Q: The target is a DUF218 domain-containing protein from the Parcubacteria group.

Target sequence: MKATTGVGIVAFAFGAPETILPNQRIARIAAKKARELNCRVYTQLDIRVEEGIPMEYTEEEPGNPPSTLRIARGAVQWAKRHRLTKLWVVAAKPHLWRAVRDVERAGREVGAQIEIRACKEIEQYPGDSWFCPDSVQDRVRSRGEWNKRENILKFMPFFVYKRLAG

Starting minibinder: MDEEEYEDYEAVARAIGEEYGLTAEEVLAVRRRALRRIAAMSVDELRDYVLGGELVEELREEKRRRALQ

Predicted structure:
């Protein structure tokens, strides 16, 4: 178990339930990356990674997923428990920048020395292909709905954002 | 990291400007005013301001002011 013991994967859902195309796509990319790196995955209940991949799930109530920042904080604590020094972030393209930022900032909050990388396999899909009209979460059904909130969240400096998301 | 986050604000300001009919400079002016108000807000006030629509109204009002010139 060489370099892979220091690596983990954090996957973020994009809508609900786990069966919608974006969540299936995220699960498949995370599983493939985990097999390639022989490593663990931390994720949400709406991401179902099968076939013997070591998994841990964020604390959440079904139907009430946590915020991106709360997932990121959980991922950092998980990484510390497993002595991970590098995390690959898997998230839908429209969400990826903020997911990576939140994991990086969660690491800083606790003084963790963890390298954060975006999983590049996400880029094989066009950004508009991540929106799913069948999601039970309305904001991920279209780019227009997503952008209304996402641009405002990106607009705020992090010290403001964490008061909203924390 | 902070430098990269700073540059991202300009790109985000352009995206917001396209949505609200403002230049990036006008959007950043709204942001600066918003941040001064935010410094004095409670968490509940902040949530109402950012997520309850008042910040969006400030962007719309800036567009109306510009249209009157």
């Amino acid at each position: 178990m060489k370099a892979t013991t220091g690596v983990g994967i954090v996957a973020f859902a994009f809508g609900a339930p786990e069966t919608i195309l974006p969540n299936q796509r995220i699960a498949r990319i995370a599983a493939k990356k985990a097999r390639e790196l022989n490593c663990r995955v931390y994720t949400q209940l709406d991401i179902r990674v099968e076939e013997g991949i070591p998994m841990e799930y964020t604390e959440e109530e079904p139907g009430n997923p946590p915020s991106t920042l709360r997932i990121a904080r959980g991922a950092v604590q998980w990484a510390k428990r497993h002595r991970l020094t590098k995390l690959w972030v898997v998230a839908a393209k429209p969400h990826l920048w903020r997911a990576v930022r939140d994991v990086e900032r969660a690491g800083r909050e606790v003084g963790a020395q963890i390298e954060i990388r975006a999983c590049k396999e996400i880029e094989q899909y066009p950004g508009d292909s991540w929106f799913c009209p069948d999601s039970v979460q309305d904001r991920v059904r279209s780019r227009g709905e997503w952008n209304k909130r996402e641009n405002i969240l990106k607009f705020m400096p992090f010290f403001v954002y964490k008061r909203l998301a924390g | 990291m902070d430098e990269e986050e700073y540059e991202d604000y300009e790109a985000v300001a352009r995206a917001i400007g396209e949505e609200y009919g403002l230049t990036a400079e006008e959007v950043l002016a709204v942001r600066r005013r918003a941040l001064r108000r935010i410094a004095a807000m409670s968490v509940d006030e902040l949530r109402d301001y950012v997520l309850g629509g008042e910040l969006v109204e400030e962007l719309r009002e800036e567009k109306r002011r510009r249209a009157l010139q």

All structures and binding effects here are inferred by computation, not observed.

Round 1 changes the binder's Ala11 to Ile, at a first-helix position with no steady target contact. Is that neutral for binding?

A: No, it's predicted to be detrimental, and no reliable bound structure emerges. The contacts don't explain why. The starting design remains the template, the best so far.

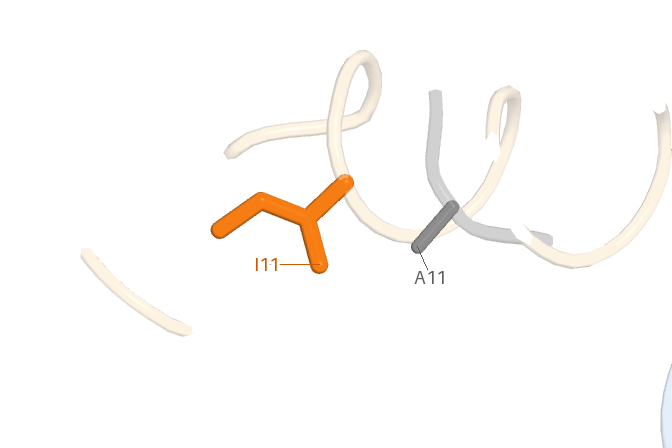
Ala11 to Ile, with no target residue near enough to draw; close-ups show old side chains in gray, new ones in orange and target residues in blue. Dashes in these pictures mark polar contacts in a single prediction; a bond that most other predictions lack is treated as absent in the text.

Q: Round 2 is Arg31 to Tyr, in the second helix. The arginine lies against the target's Phe155 and hydrogen bonds to its backbone. Would binding stay the same?

A: No, predicted binding falls sharply, and the binder's placement is uncertain. A rigid ring may fit poorly where a flexible arginine reaches the backbone.

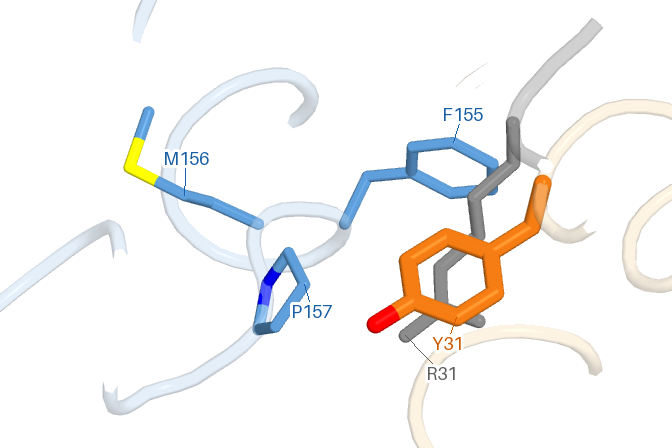
Arg31 to Tyr, with target Phe155, Met156 and Pro157.

Q: Round 3 is Leu46 to Asp. This third-helix leucine rests on the target's Val160, Arg163 and Leu164. Is my colleague right that the variant binds more poorly?

A: Yes, far more poorly in the prediction, with no dependable pose. Burying a charge against this largely hydrophobic patch is probably costly.

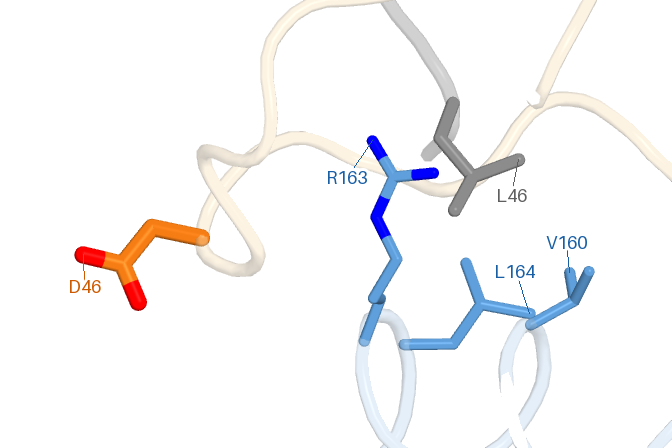
Leu46 to Asp, overlaid on the template's pose, with target Val160, Arg163 and Leu164.

Q: Round 4 combines Met1 to Leu, Glu5 to Asp and Leu35 to Ile. Met1 grazes the target's Arg108, Glu5 grazes its Pro157, and Leu35 sits on that proline. What would you expect?

A: Probably weaker binding, and the modelled complex is unreliable. Isoleucine's branching might disturb the fit on the proline, but no mutation can be singled out.

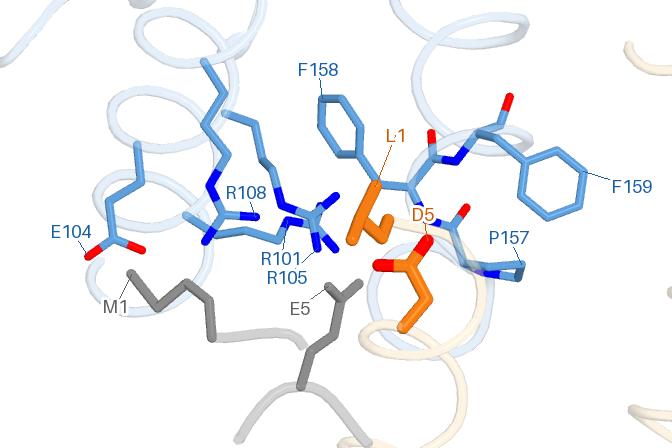
Glu5 to Asp and Met1 to Leu, overlaid on the template's pose, near target Arg105, Arg108 and Pro157.

Q: Round 5 changes Arg31 to Trp, again replacing the link to the target's Phe155. Is affinity intact?

A: No, predicted affinity drops steeply, without a trustworthy pose. As with tyrosine, a bulky ring seems unsuited to this position.

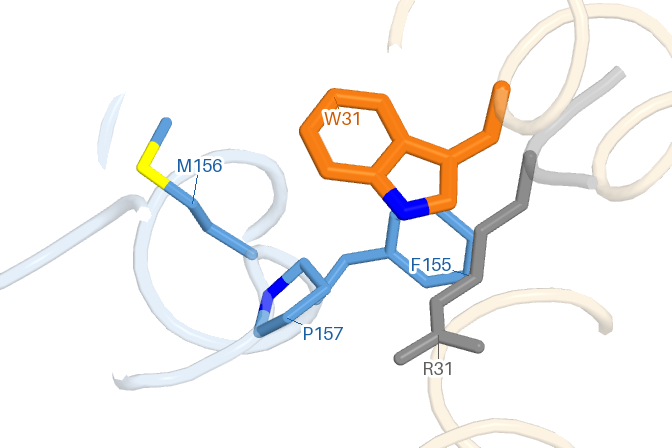
Arg31 to Trp, with target Phe155, Met156 and Pro157.

Q: Round 6 makes Ile16 to Val, Thr23 to Ser and Leu51 to Phe. Ile16 contacts the target's Asn151 and Phe155, loop residue Thr23 has no steady partner, and Leu51 brushes the target's Arg149. Is the set neutral?

A: No, it's computed to be detrimental, and the docking is uncertain. Valine may cover Phe155 less well, though the other mutations could be responsible.

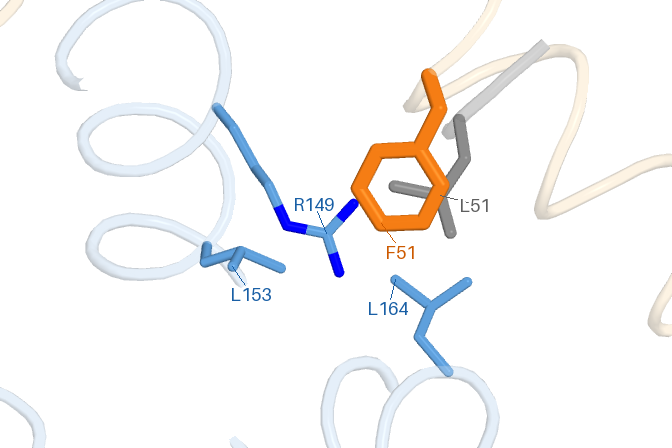
Leu51 to Phe, with target Arg149, Leu153 and Leu164.

Q: Round 7 brings Tyr9 to Glu, Ile38 to Leu and Arg47 to Glu. Tyr9 leans on the target's Phe155 and hydrogen bonds to its Met156 backbone. Ile38 meets the target's Val160, and Arg47 skims its Leu164. Would binding be unchanged?

A: No, it's expected to decrease, with no convincing pose. Losing the tyrosine's ring and hydroxyl is a plausible cause, though it isn't isolated.

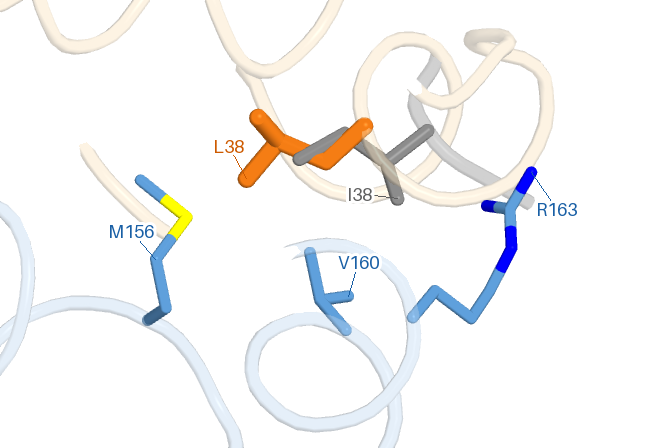
Ile38 to Leu, with target Met156, Val160 and Arg163.

Q: Round 8 is Val27 to Phe, where the second-helix valine touches the target's Phe155. Does it bind more poorly than the template, as my colleague thinks?

A: Yes, according to the prediction, which finds no secure placement. The space beside Phe155 may be too tight for another ring.

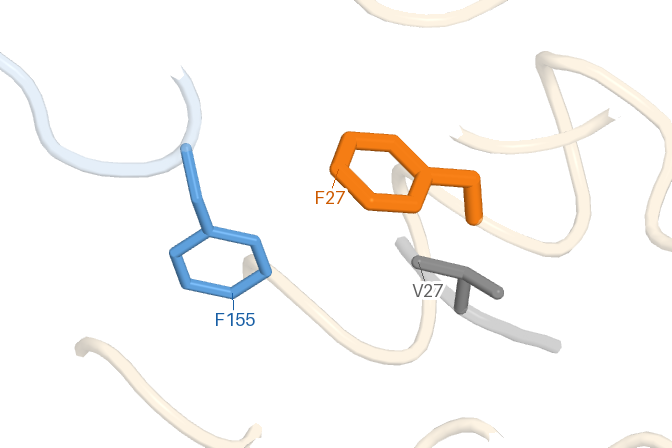
Val27 to Phe, with target Phe155.

Q: Round 9 pairs Val12 to Glu with Leu46 to Phe. Val12 nestles against the target's Lys154 and Phe155, and Leu46 against its Val160, Arg163 and Leu164. What should happen to binding?

A: It's predicted to weaken greatly, leaving the pose in doubt. Glutamate puts a charge beside Phe155, while phenylalanine may crowd the other patch. Either could account for it.

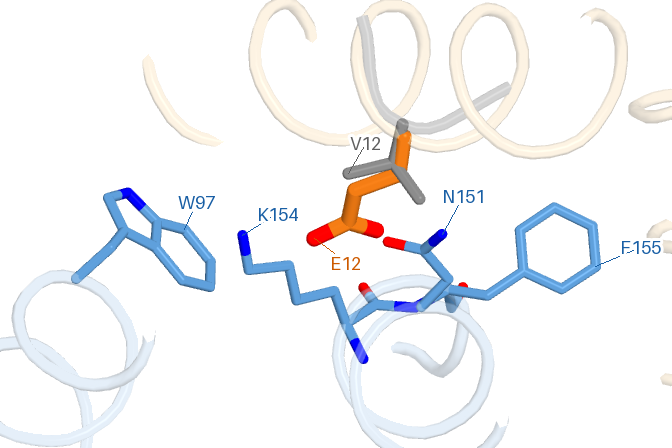
Val12 to Glu, overlaid on the template's pose, with target Trp97, Asn151, Lys154 and Phe155.

Q: Round 10 is Val43 to Asp. This third-helix valine only just reaches the target's Arg163. Does affinity hold steady?

A: No, predicted affinity increases. Asp43 forms a salt bridge with Arg163, probably turning a marginal contact into a useful charge pair. This variant becomes the template.

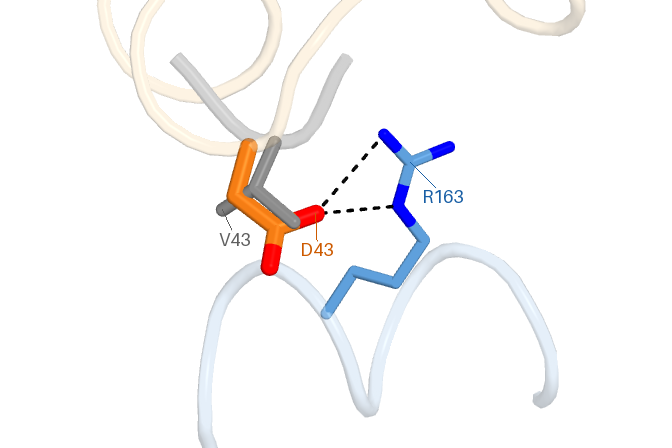
Val43 to Asp, with target Arg163.

Q: Round 11 is Leu55 to Met, in the fourth helix, where leucine rests on the target's Ile152. Is that neutral?

A: No, it's predicted to be detrimental, so the template stays. Met55 keeps Ile152 and also reaches the target's Phe155 and Met156, while the binder's Glu19 gains a hydrogen bond to target Asn151. These added contacts don't explain the decline, though confining a flexible methionine may carry a cost.

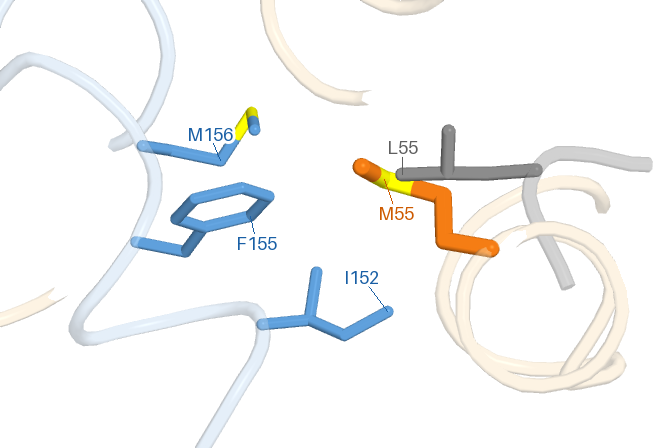
Leu55 to Met, with target Ile152, Phe155 and Met156.

Q: Round 12 combines Glu5 to Asp with Ala13 to Arg. Glu5, in the opening loop, lightly touches the target's Arg105, Pro157 and Phe158, and Ala13 has no steady contact. Would binding remain the same?

A: No, it's computed to increase, and both mutations join the template. Asp5 makes a salt bridge with Arg105, while Arg13 finds no steady partner. The shorter acid may position its charge better, but it's never tested alone, and it was also in round 4's unfavorable set.

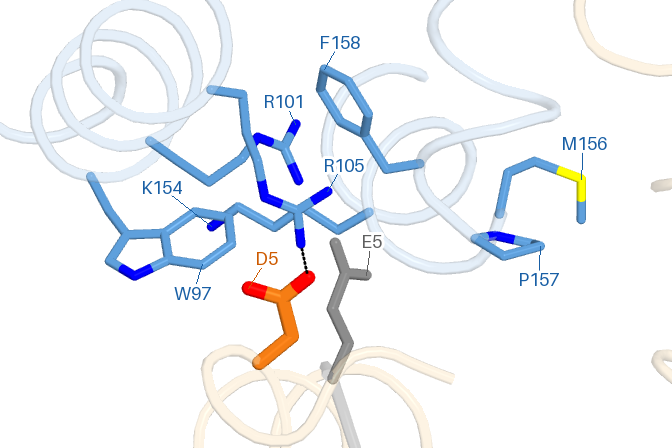
Glu5 to Asp, with target residues including Arg105, Pro157 and Phe158.

Q: Round 13 tries Arg31 to Tyr on this template, where arginine still grips the target's Phe155. Is my colleague right to expect poorer binding?

A: Yes, predicted binding is much poorer, with no reliable pose. The added salt bridges apparently can't make up for the arginine.

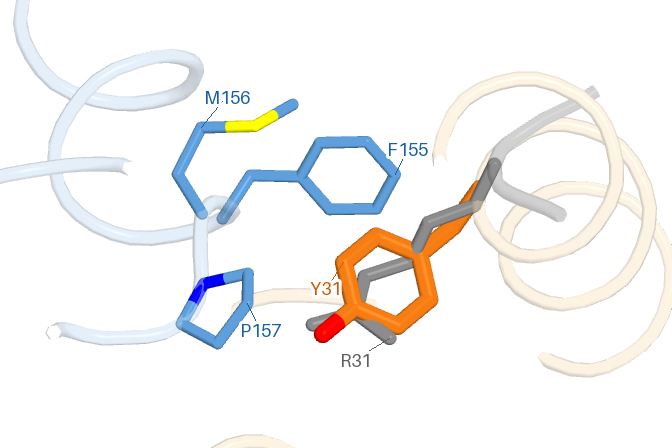
Arg31 to Tyr, with target Phe155, Met156 and Pro157.

Q: Round 14 joins Arg31 to Tyr with Val56 to Asp and Arg60 to Ala. Arg31 holds the target's Phe155, and the two fourth-helix residues lack steady contacts. What do you expect?

A: A large predicted loss, and the placement is again uncertain. Tyr31 does similar harm alone, so this says little about its companions.

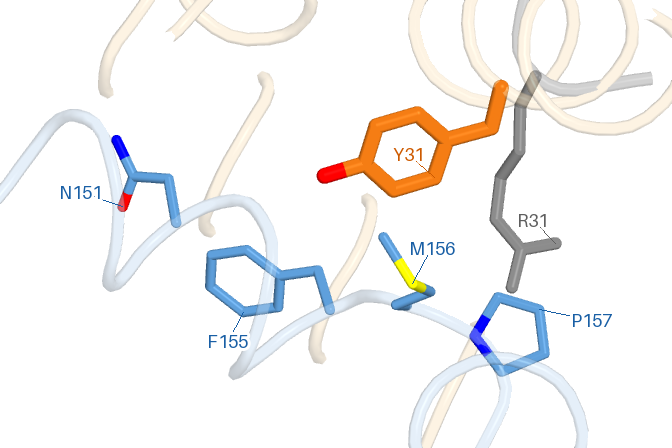
Arg31 to Tyr, with target Asn151, Phe155, Met156 and Pro157.

Q: Round 15 makes Glu4 to Leu, Leu55 to Phe and Val56 to Asp. Glu4 has a salt bridge with the target's Arg108, Leu55 sits on its Ile152, and Val56 has no steady partner. Is affinity preserved?

A: It's predicted to rise greatly, and all three enter the template. Leu4 only brushes Arg108, but Phe55 spreads across the target's Asn151, Ile152 and Phe155, and Asp56 meets its Asn147 and Lys148.

The binder also shifts. Its Tyr9 gains packing and a backbone hydrogen bond with target Met156, and its Val12 reaches target Trp97, while its Ile38 and Leu46 leave target Val160. A broad, rigid ring may fill this site better than leucine or methionine, and an acid should suit the nearby lysine, but the credit can't be divided.

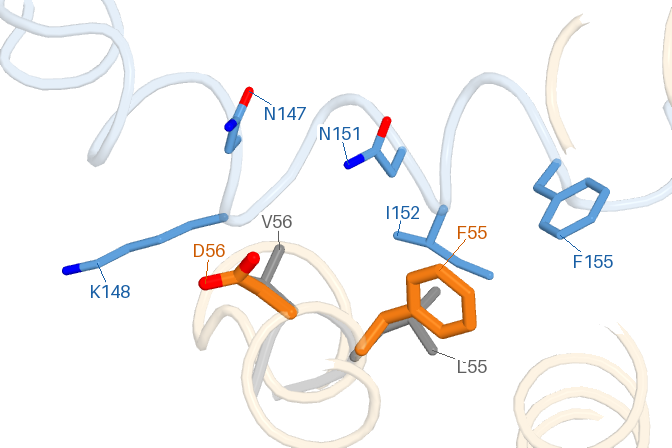
Leu55 to Phe and Val56 to Asp, with the old binder overlaid on the new pose, beside target Asn147, Lys148, Asn151, Ile152 and Phe155.

Q: Round 16 puts Arg31 to Tyr into the shifted template, where arginine retains its hold on the target's Phe155. Is it neutral here?

A: No, it's predicted to be highly detrimental. Tyr31 keeps both the packing and the backbone hydrogen bond. However, the binder's Tyr9 loses its hydrogen bond to target Met156 and moves against target Trp97, which binder Asp8 leaves. Binder Asp2 also loses its salt bridge to target Arg108. The ring may therefore act by unsettling neighboring contacts.

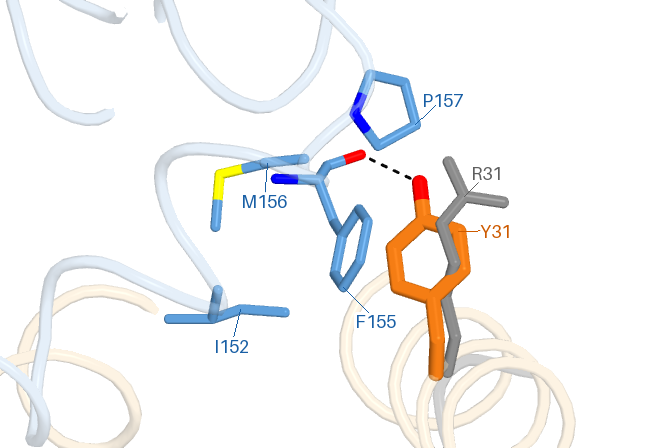
Arg31 to Tyr, with target Ile152, Phe155, Met156 and Pro157.

Q: Round 17 is Tyr49 to Trp, where the third-helix tyrosine grazes the target's Ile152. Would binding stay the same?

A: Yes, about the same in the prediction, so the template stands. Trp49 settles on Ile152, but the binder's Ile38 trades that residue for target Val160, and its Leu35 loses target Met156. The gains and losses seem to cancel.

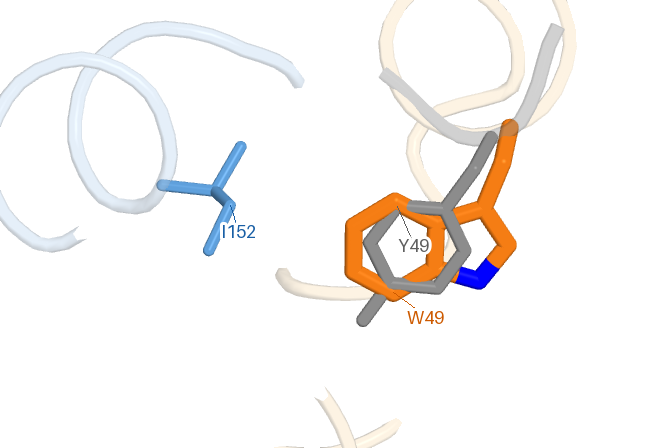
Tyr49 to Trp, with target Ile152.

Q: Which design is best overall?

A: The round 15 design, which has a confidently modelled interface and is predicted to bind far better than the start. It carries Glu4 to Leu, Glu5 to Asp, Ala13 to Arg, Val43 to Asp, Leu55 to Phe and Val56 to Asp.

Final sequence: MDELDYEDYEAVRRAIGEEYGLTAEEVLAVRRRALRRIAAMSDDELRDYVLGGEFDEELREEKRRRALQ

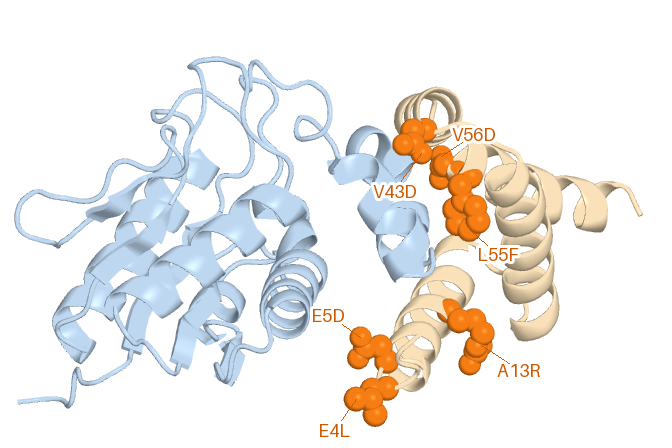
The final complex, with the target pale blue, the binder pale orange and side chains that differ from the start as orange spheres.

Q: What does this target want from a binder?

A: The predictions favor enclosing the target's Phe155, here with the binder's Tyr9, Val12, Arg13, Ile16, Val27, Arg31 and Phe55. Position 31 prefers arginine and 27 a compact hydrophobic residue, while Tyr9 and Arg31 supply hydrogen bonds to the target's backbone. The binder's Leu35, Ile38, Leu46 and Val50 extend the hydrophobic cover across the target's Ile152, Pro157 and Leu164.

Around that core, the predictions favor acids facing basic residues: binder Asp2, Asp5, Asp43 and Asp56 meet target Arg108, Arg105, Arg163 and Lys148, respectively. Of these, only Asp43 is shown to help by itself.

They disfavor aromatic rings at binder positions 27 and 31, aspartate at 46, methionine at 55 and isoleucine at 11. Acids at 9 and 12 also look risky, though they appear only alongside other mutations.